# Side-chain preferences of a minibinder against toxin CcdB

The target is the toxin CcdB from Burkholderiaceae, whose sequence here may represent a single domain. Its binding site combines a helix bearing both hydrophobic and polar side chains with neighbouring strands and loops.

Target sequence: MARFDLYKNPSSRSKAISPFLLDVQSDHLGNLISRVVIPLTRVTGNYTASKVAQDLSPIFEIEGEQFVLETPLLGAFRTGDLGPAIGTLKNDQERISAALDCLFGAF

Starting minibinder, 74 residues: DSLLLRAFKFILSSAEALGDKEVTALFAKAVSLAQAIEPSGDDSPRNRRRSFAAMGAGRRFLDTGDLTFTDPDN

The predicted pose of the binder on its target:
């Protein structure tokens, strides 16, 4: 389990809209009960890039489809419910870090 | 509510539901500081210090796993 790993959304309530969760919590093992994750929401045909704050909610390609990182919707998930990582966005960590900066106002 | 306050509230409520007391305690403090600042719109030096403390604690936890938080008014 590493920071920026991708997971299938285990929530039956939300997985149709947001099929993936992105782990944005440090690799530090001090907290094993939960992980802070951000949902990745499927971009539909009616969605345009001009309606997305590009720095706060960047778009990523996963398995040939586009998903928006819903940075303001970050939350805690039980670590045991996340299952195995299905991929990683570590190569995009600078864009993800910039999104967190926008949310937290750090830069 | 601002985007930051909504995010802190969502982390807090999800951590509470999971029984994660350490994450709950950190984000309960962050929510308390953010709520004190946002309704007023007051950008005083005291409120700026408290706002930076709340933002920093949340971001530091994500970046390092550090669960410490010190209210700058303590």
């Amino acid at each position: 389990m590493a920071r920026f790993d991708l997971y299938k959304n285990p929530s039956s309530r939300s997985k149709a809209i947001s099929p993936f969760l992105l782990d944005v919590q440090s690799d530090h093992l001090g907290n094993l009960i939960s992980r802070v994750v951000i949902p990745l929401t499927r971009v539909t045909g009616n969605y345009t890039a001009s309606k997305v704050a590009q720095d706060l909610s960047p778009i990523f390609e996963i398995e040939g489809e586009q998903f928006v990182l819903e940075t303001p919707l970050l939350g805690a998930f039980r670590t045991g419910d996340l299952g195995p990582a299905i991929g990683t966005l570590k190569n995009d960590q600078e864009r993800i870090s910039a999104a967190l900066d926008c949310l937290f106002g750090a830069f | 509510d601002s985007l930051l306050l909504r995010a802190f509230k969502f982390i807090l409520s999800s951590a509470e539901a999971l029984g994660d007391k350490e994450v709950t305690a950190l984000f309960a403090k962050a929510v308390s500081l953010a709520q004190a600042i946002e309704p007023s719109g007051d950008d005083s030096p005291r409120n700026r210090r408290r706002s930076f403390a709340a933002m920093g604690a949340g971001r530091r936890f994500l970046d390092t796993g550090d669960l410490t938080f010190t209210d700058p008014d303590n």

At the outset, the binder's first helix runs along target P72 to R78 and also meets target L103 and F104. The following loop reaches target I33 and S34, while the third helix bridges the target's helix and its loop residues R3, Q25 and S26.

All structures and binding changes described here are computational predictions, not observations. Each mutant is made from, and compared with, the current lead, meaning the best design so far.

## 1. D20L

By the model, D20L makes the starting design far less likely to bind. In the binder's loop, D20 lies against target I33 and hydrogen-bonds to target S34. Leucine's side chain cannot form that bond, which may be why the mutant has no reliable predicted placement.

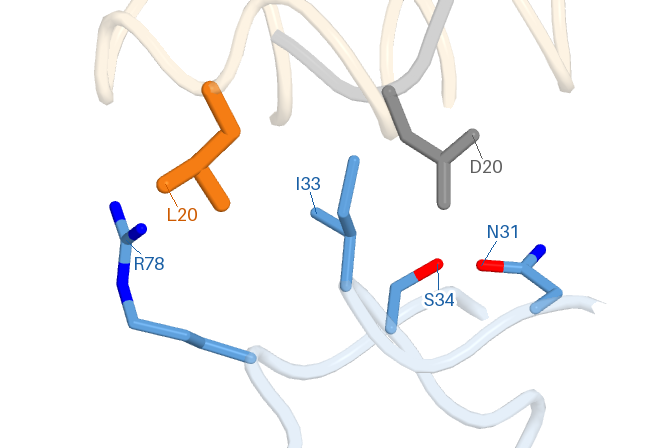
D20L laid onto the earlier pose near target N31, I33, S34 and R78, with the old side chain gray, the new one orange and target residues blue. Here and below, any dashes link polar atoms that lie close in one sampled model; the text goes by what most predictions agree on, which may be fewer bonds.

## 2. F10R

The F10R mutant is predicted to be more likely to bind and becomes the current lead. On the binder's first helix, phenylalanine rests on target L73, L74 and G75, and arginine retains the contacts with the leucines. The contacts alone do not explain the gain, although a long chain with a polar tip may suit a stretch offering both nonpolar surface and backbone carbonyls.

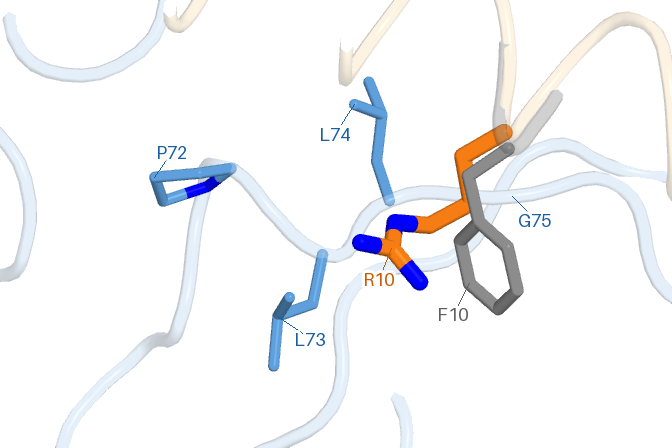
F10R beside target P72, L73, L74 and G75.

## 3. F8L/F52R

Together, F8L and F52R make binding far more likely in the model, and both are carried forward. Binder F8 packs against target F104, which the smaller leucine only grazes. On the third helix, R52 preserves phenylalanine's contact with target F107, and elsewhere binder L3 gains target L56. Reduced crowding or a more polar interface edge could contribute, but neither mutation can be credited separately.

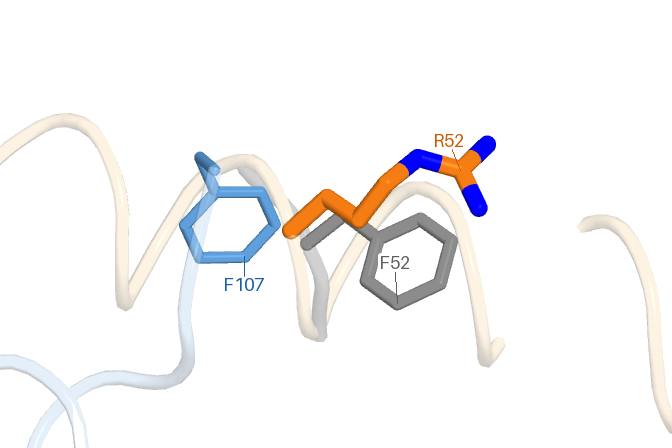
F52R next to target F107.

## 4. G58K

With G58K, the model rates binding far less likely. Binder G58, in the third helix, only brushes target F104, and the lysine mutant cannot be placed with confidence. Glycine probably permits a close approach that a long, charged side chain obstructs.

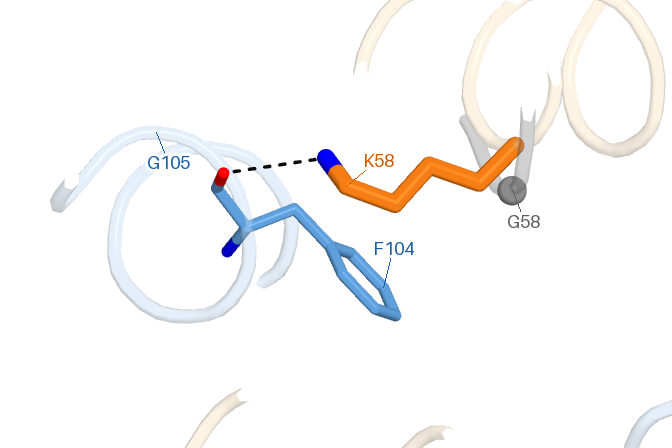
G58K with target F104 and G105.

## 5. A7E/R52V

The pair A7E/R52V is far less likely to bind, by the model. In the current lead, A7 touches target L103 and R52 touches target F107, whereas the mutant yields no dependable complex. Glutamate may force a charge into a snug nonpolar site, and valine may lack arginine's reach, but their effects are not separated.

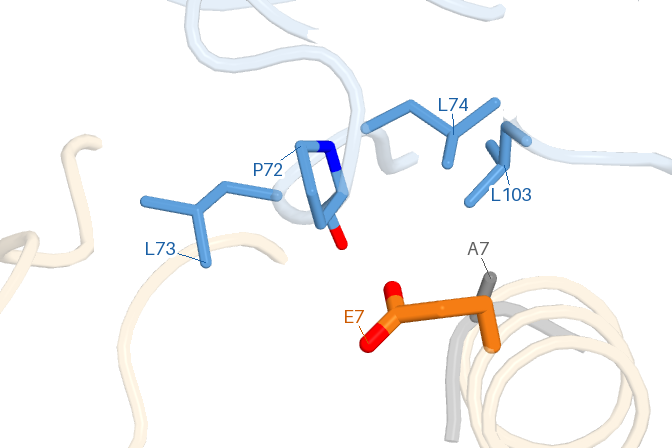
A7E among target P72, L73, L74 and L103.

## 6. D63P

D63P sharply lowers the predicted likelihood of binding. Binder D63 forms a salt bridge with target R3, and no convincing pose emerges after its replacement. Proline removes the charge and may also distort the third helix.

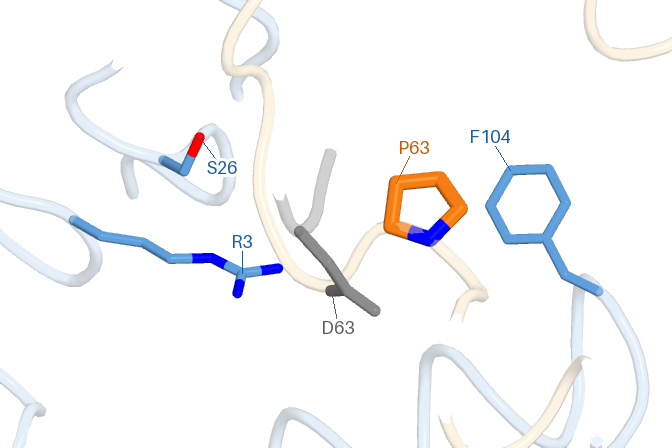
D63P superimposed on the earlier pose, with target R3, S26 and F104.

## 7. S14A

The model finds S14A much less likely to bind. Binder S14 sits against target A76 and hydrogen-bonds to its backbone. The mutant docks differently, with alanine meeting target I17 instead, which suggests that the hydroxyl helps align the first helix with the target strand.

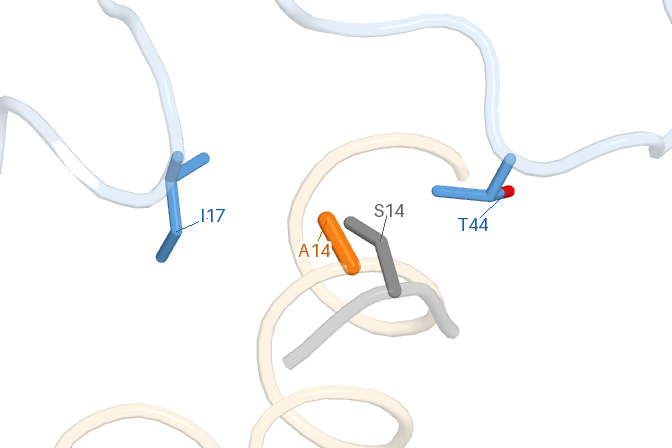
S14A near target I17 and T44, with the old binder laid onto the new pose.

## 8. I11A

Binding becomes far less likely with I11A, according to the model. Binder I11 packs against target L74, which alanine scarcely reaches. Binder S14 picks up target G75, while binder L3 loses target L56. The shorter side chain probably leaves a hydrophobic space underfilled.

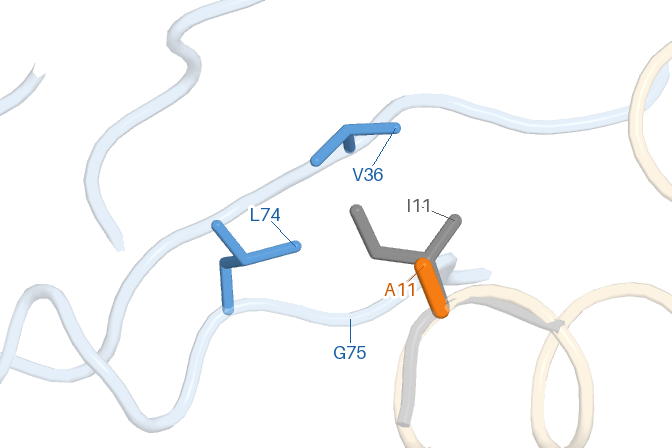
I11A facing target V36, L74 and G75.

## 9. E22I

E22I is computed to be far less likely to bind. Binder E22, in the second helix, has no persistent contact with the target. Isoleucine reaches target L32, and binder L67 gains target L29. These additions do not explain the decline, but they show that extra hydrophobic contact need not improve a design.

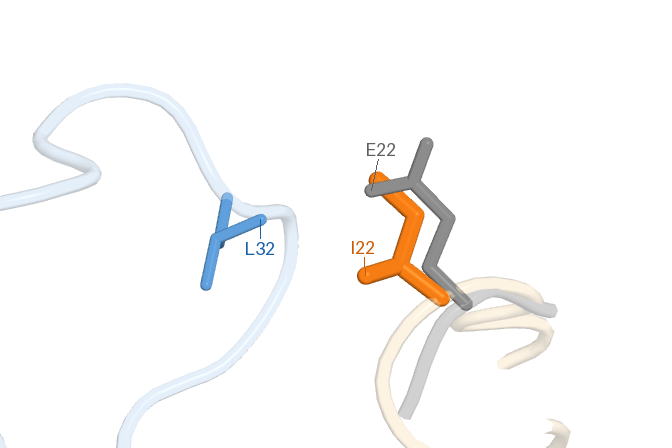
E22I beside target L32.

## 10. R59V

By the model, R59V leaves the design much less likely to bind. Binder R59 lies across target L100 and F104, hydrogen-bonds to target S97 and forms a salt bridge with target D101. Valine keeps only the F104 contact, and the binder shifts, bringing its F61 against target L29. Arginine's interactions apparently outweigh any repulsion from the nearby target R3.

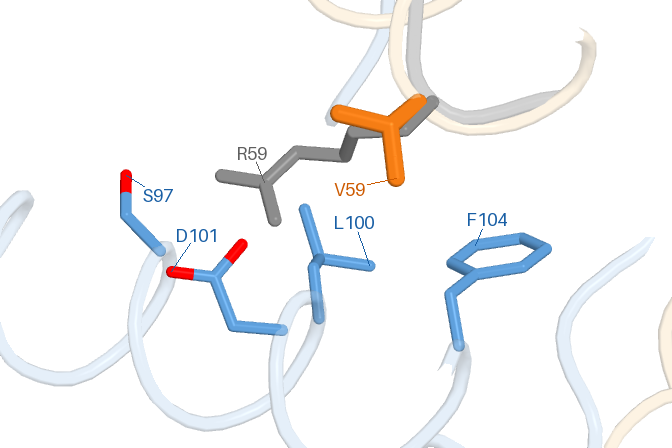
R59V opposite target S97, L100, D101 and F104.

## 11. L62S

The modelled chance of binding falls steeply with L62S. Binder L62 packs against target V36 and F104, while its backbone hydrogen-bonds to target R3 and to the backbone of target S26. Serine could in principle make the same backbone bonds, so the absence of a trustworthy pose points to a need for leucine's nonpolar bulk.

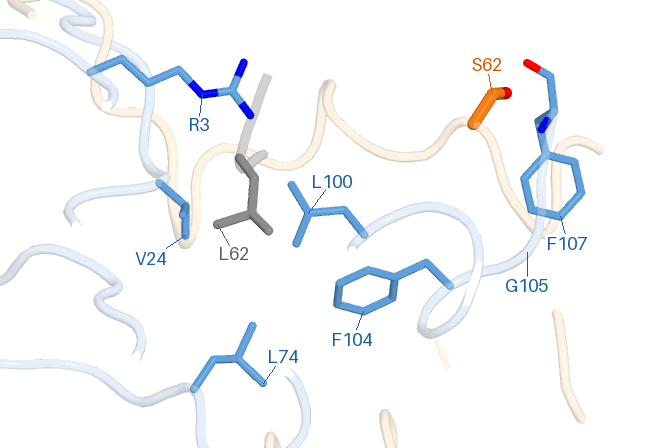
L62S overlaid on the earlier pose, amid target residues including V24, L74, L100 and F104.

## 12. D20L

Applied to the current lead, which now carries F8L/F10R/F52R, D20L again makes predicted binding far less likely. This time a pose is obtained, in which leucine touches target I33 and S34 but lacks aspartate's hydrogen bonds to that serine and its backbone. Binder M55 gains target G105, while binder L3 loses target L56 and binder L62 loses its bond to target R3. Packing seems a poor substitute for hydrogen bonding in this loop.

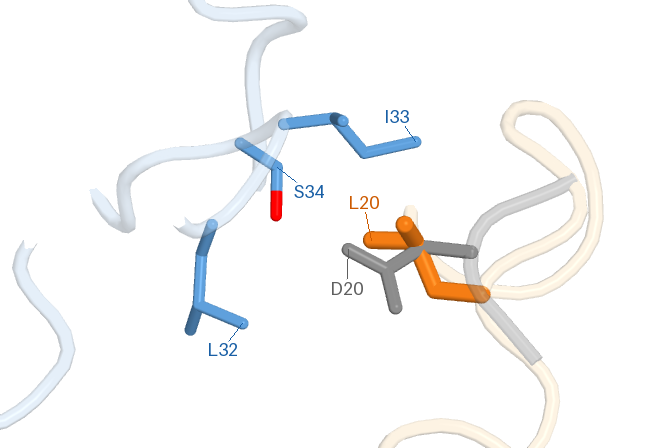
D20L against target L32, I33 and S34.

## 13. A53E/F61Y

The model judges A53E/F61Y about as likely to bind as the current lead, and neither mutation is retained. Binder position 53 makes no lasting target contact in either form. Y61 keeps phenylalanine's packing against target Q25 and adds a backbone hydrogen bond to it, while the bond from binder L62 to target R3 disappears. Both mutations may be tolerated, or their effects may cancel.

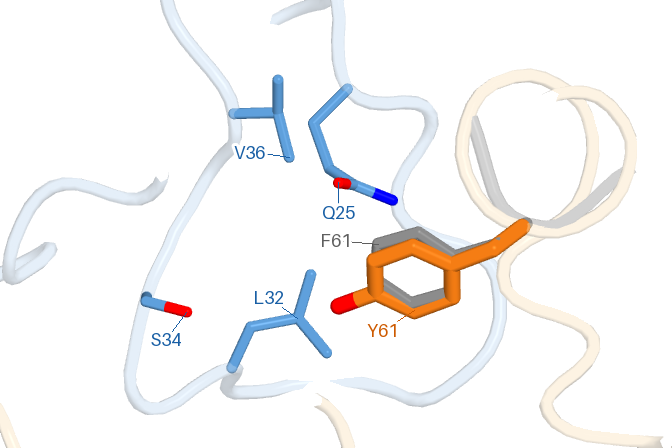
F61Y with target Q25, L32, S34 and V36.

## 14. L8T/L62I

Combining L8T with L62I gives a design far less likely to bind, by the model. Binder L8 lightly touches target F104, and binder L62 is seated against target V36 and F104; the mutant has no well-defined placement. Both new residues branch at the β-carbon, which tends to suit helices less well and changes their packing shape. Either could be responsible.

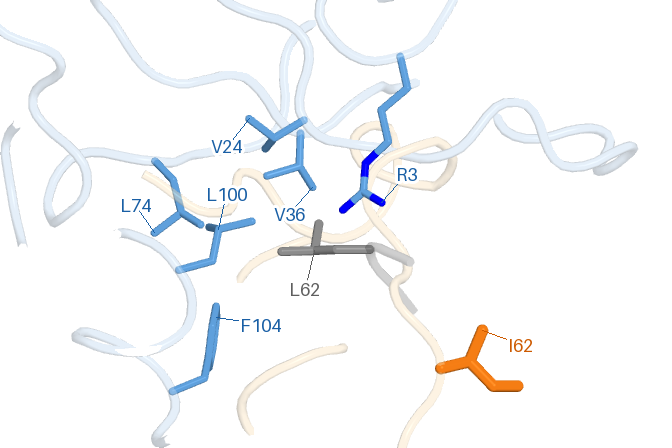
L62I laid onto the earlier pose, surrounded by target residues including V24, V36, L100 and F104.

## 15. G19L

G19L greatly reduces the computed likelihood of binding. Binder G19 makes only glancing contact with target I33, which hardly explains why the mutant fails to dock reliably. The loop may need a backbone conformation available to glycine in order to position the neighbouring D20.

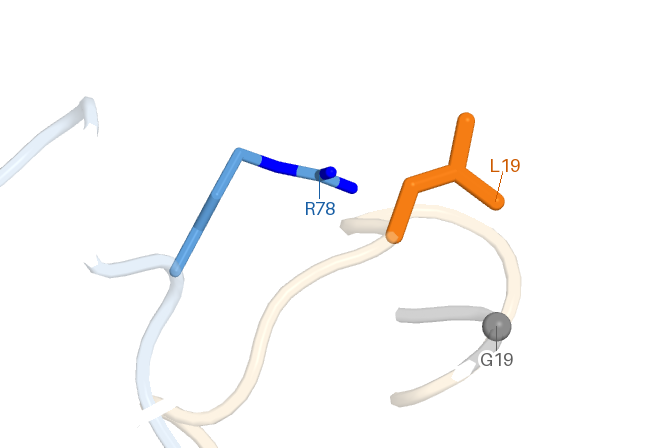
G19L superimposed on the earlier pose near target R78.

## 16. M55E

The M55E mutant is much less likely to bind in the model. Binder M55 rests against the rings of target F104 and F107, and no credible arrangement is found with glutamate. A carboxylate is probably costly to remove from water beside this aromatic surface.

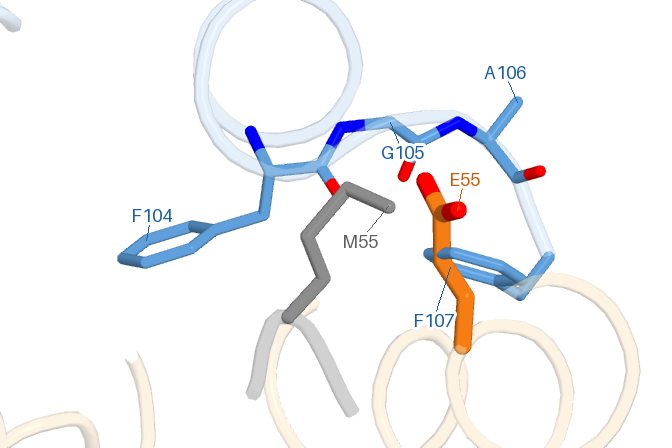
M55E overlaid on the earlier pose, with target F104, G105, A106 and F107.

## 17. L4P

By the model, L4P is more likely to bind, and it joins the current lead. Proline maintains leucine's contact with target F104. Further along the first helix, L8 now packs against target F104, I11 reaches target V36 and S14 meets target G75. Proline is often accommodated in a helix's first turn, and here it may let the helix settle more closely onto the target.

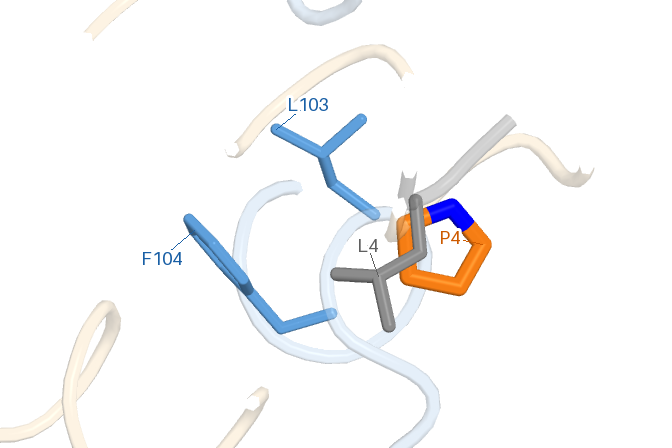
L4P beside target L103 and F104.

## 18. A7W

A7W makes the design far less likely to bind, as modelled. Binder A7 contacts target L103 and F104, and tryptophan adds target L74. However, binder P4 and L8 both lose target F104, and binder L3 loses target L56. The large ring appears to prop the helix away from a surface that alanine fits closely.

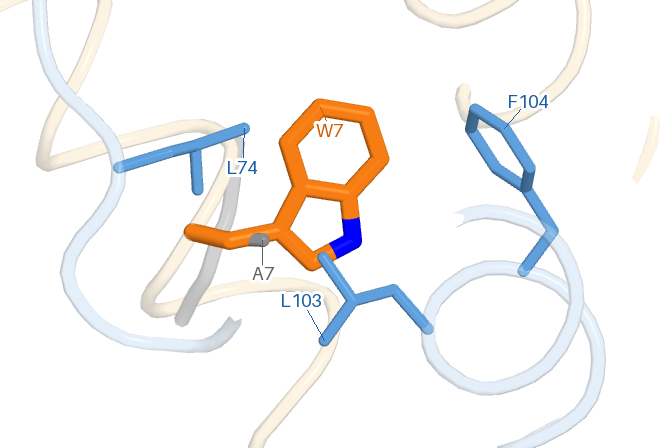
A7W among target L74, L103 and F104.

## 19. L62A

With L62A, predicted binding is far less likely. Alanine still touches target V36 but loses target F104 and the backbone bonds to target R3 and S26. Binder P4 and L8 also leave F104. Binder R10 loses its bond to the backbone of target L73 while gaining packing against target L74, and binder F61 gains target V36 and a backbone bond to target Q25. As with serine, removing leucine's bulk seems to unsettle the wider interface.

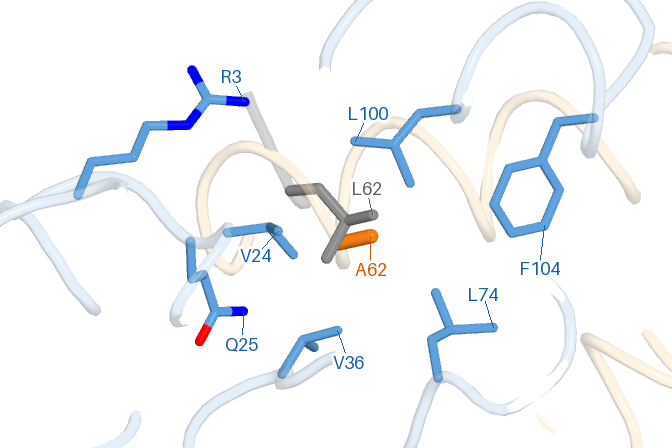
L62A with target residues including R3, Q25, V36 and F104.

## The best design and the target's preferences

The best design overall is L4P/F8L/F10R/F52R. By the model, it is far more likely to bind than the starting design, and its interface is predicted with confidence.

Final sequence: DSLPLRALKRILSSAEALGDKEVTALFAKAVSLAQAIEPSGDDSPRNRRRSRAAMGAGRRFLDTGDLTFTDPDN

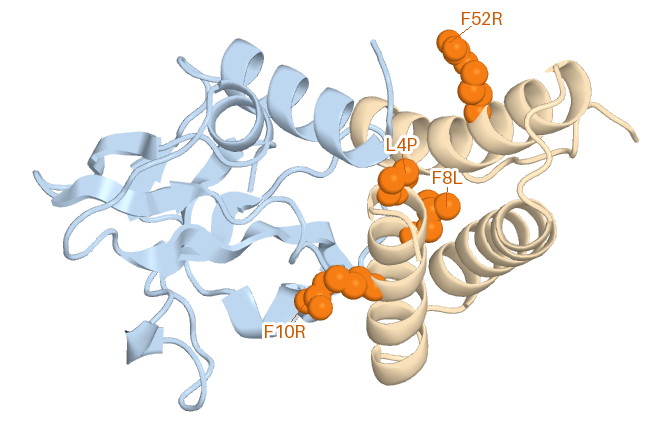
The final complex, with the target pale blue, the binder pale orange and the side chains that differ from the start shown as orange spheres.

The predictions favor closely fitted nonpolar side chains over target V36, L74, L103 and F104. On the binder, this means leucine at 62 and isoleucine at 11, with a small alanine at 7 and glycine at 58. Methionine is preferred to glutamate at 55. Proline is favored at binder position 4, as is the combination of L8 and R52, the latter lying against target F107.

Around this centre, the predictions favor specific polar partners. In the final complex, binder R10 hydrogen-bonds to the backbone of target L73 and L74, binder S14 to the backbone of target A76, and binder D20 to target N31 and S34. Binder R59 and D63 supply the opposite charges for target D101 and R3, respectively.

The changes to avoid, by the model, are shortening the hydrophobic anchors, crowding the small positions and replacing hydrogen-bonding or salt-bridging side chains with nonpolar ones. Binder G19 and E22 are also preferred to the hydrophobic replacements tried, even though they make little or no contact with the target.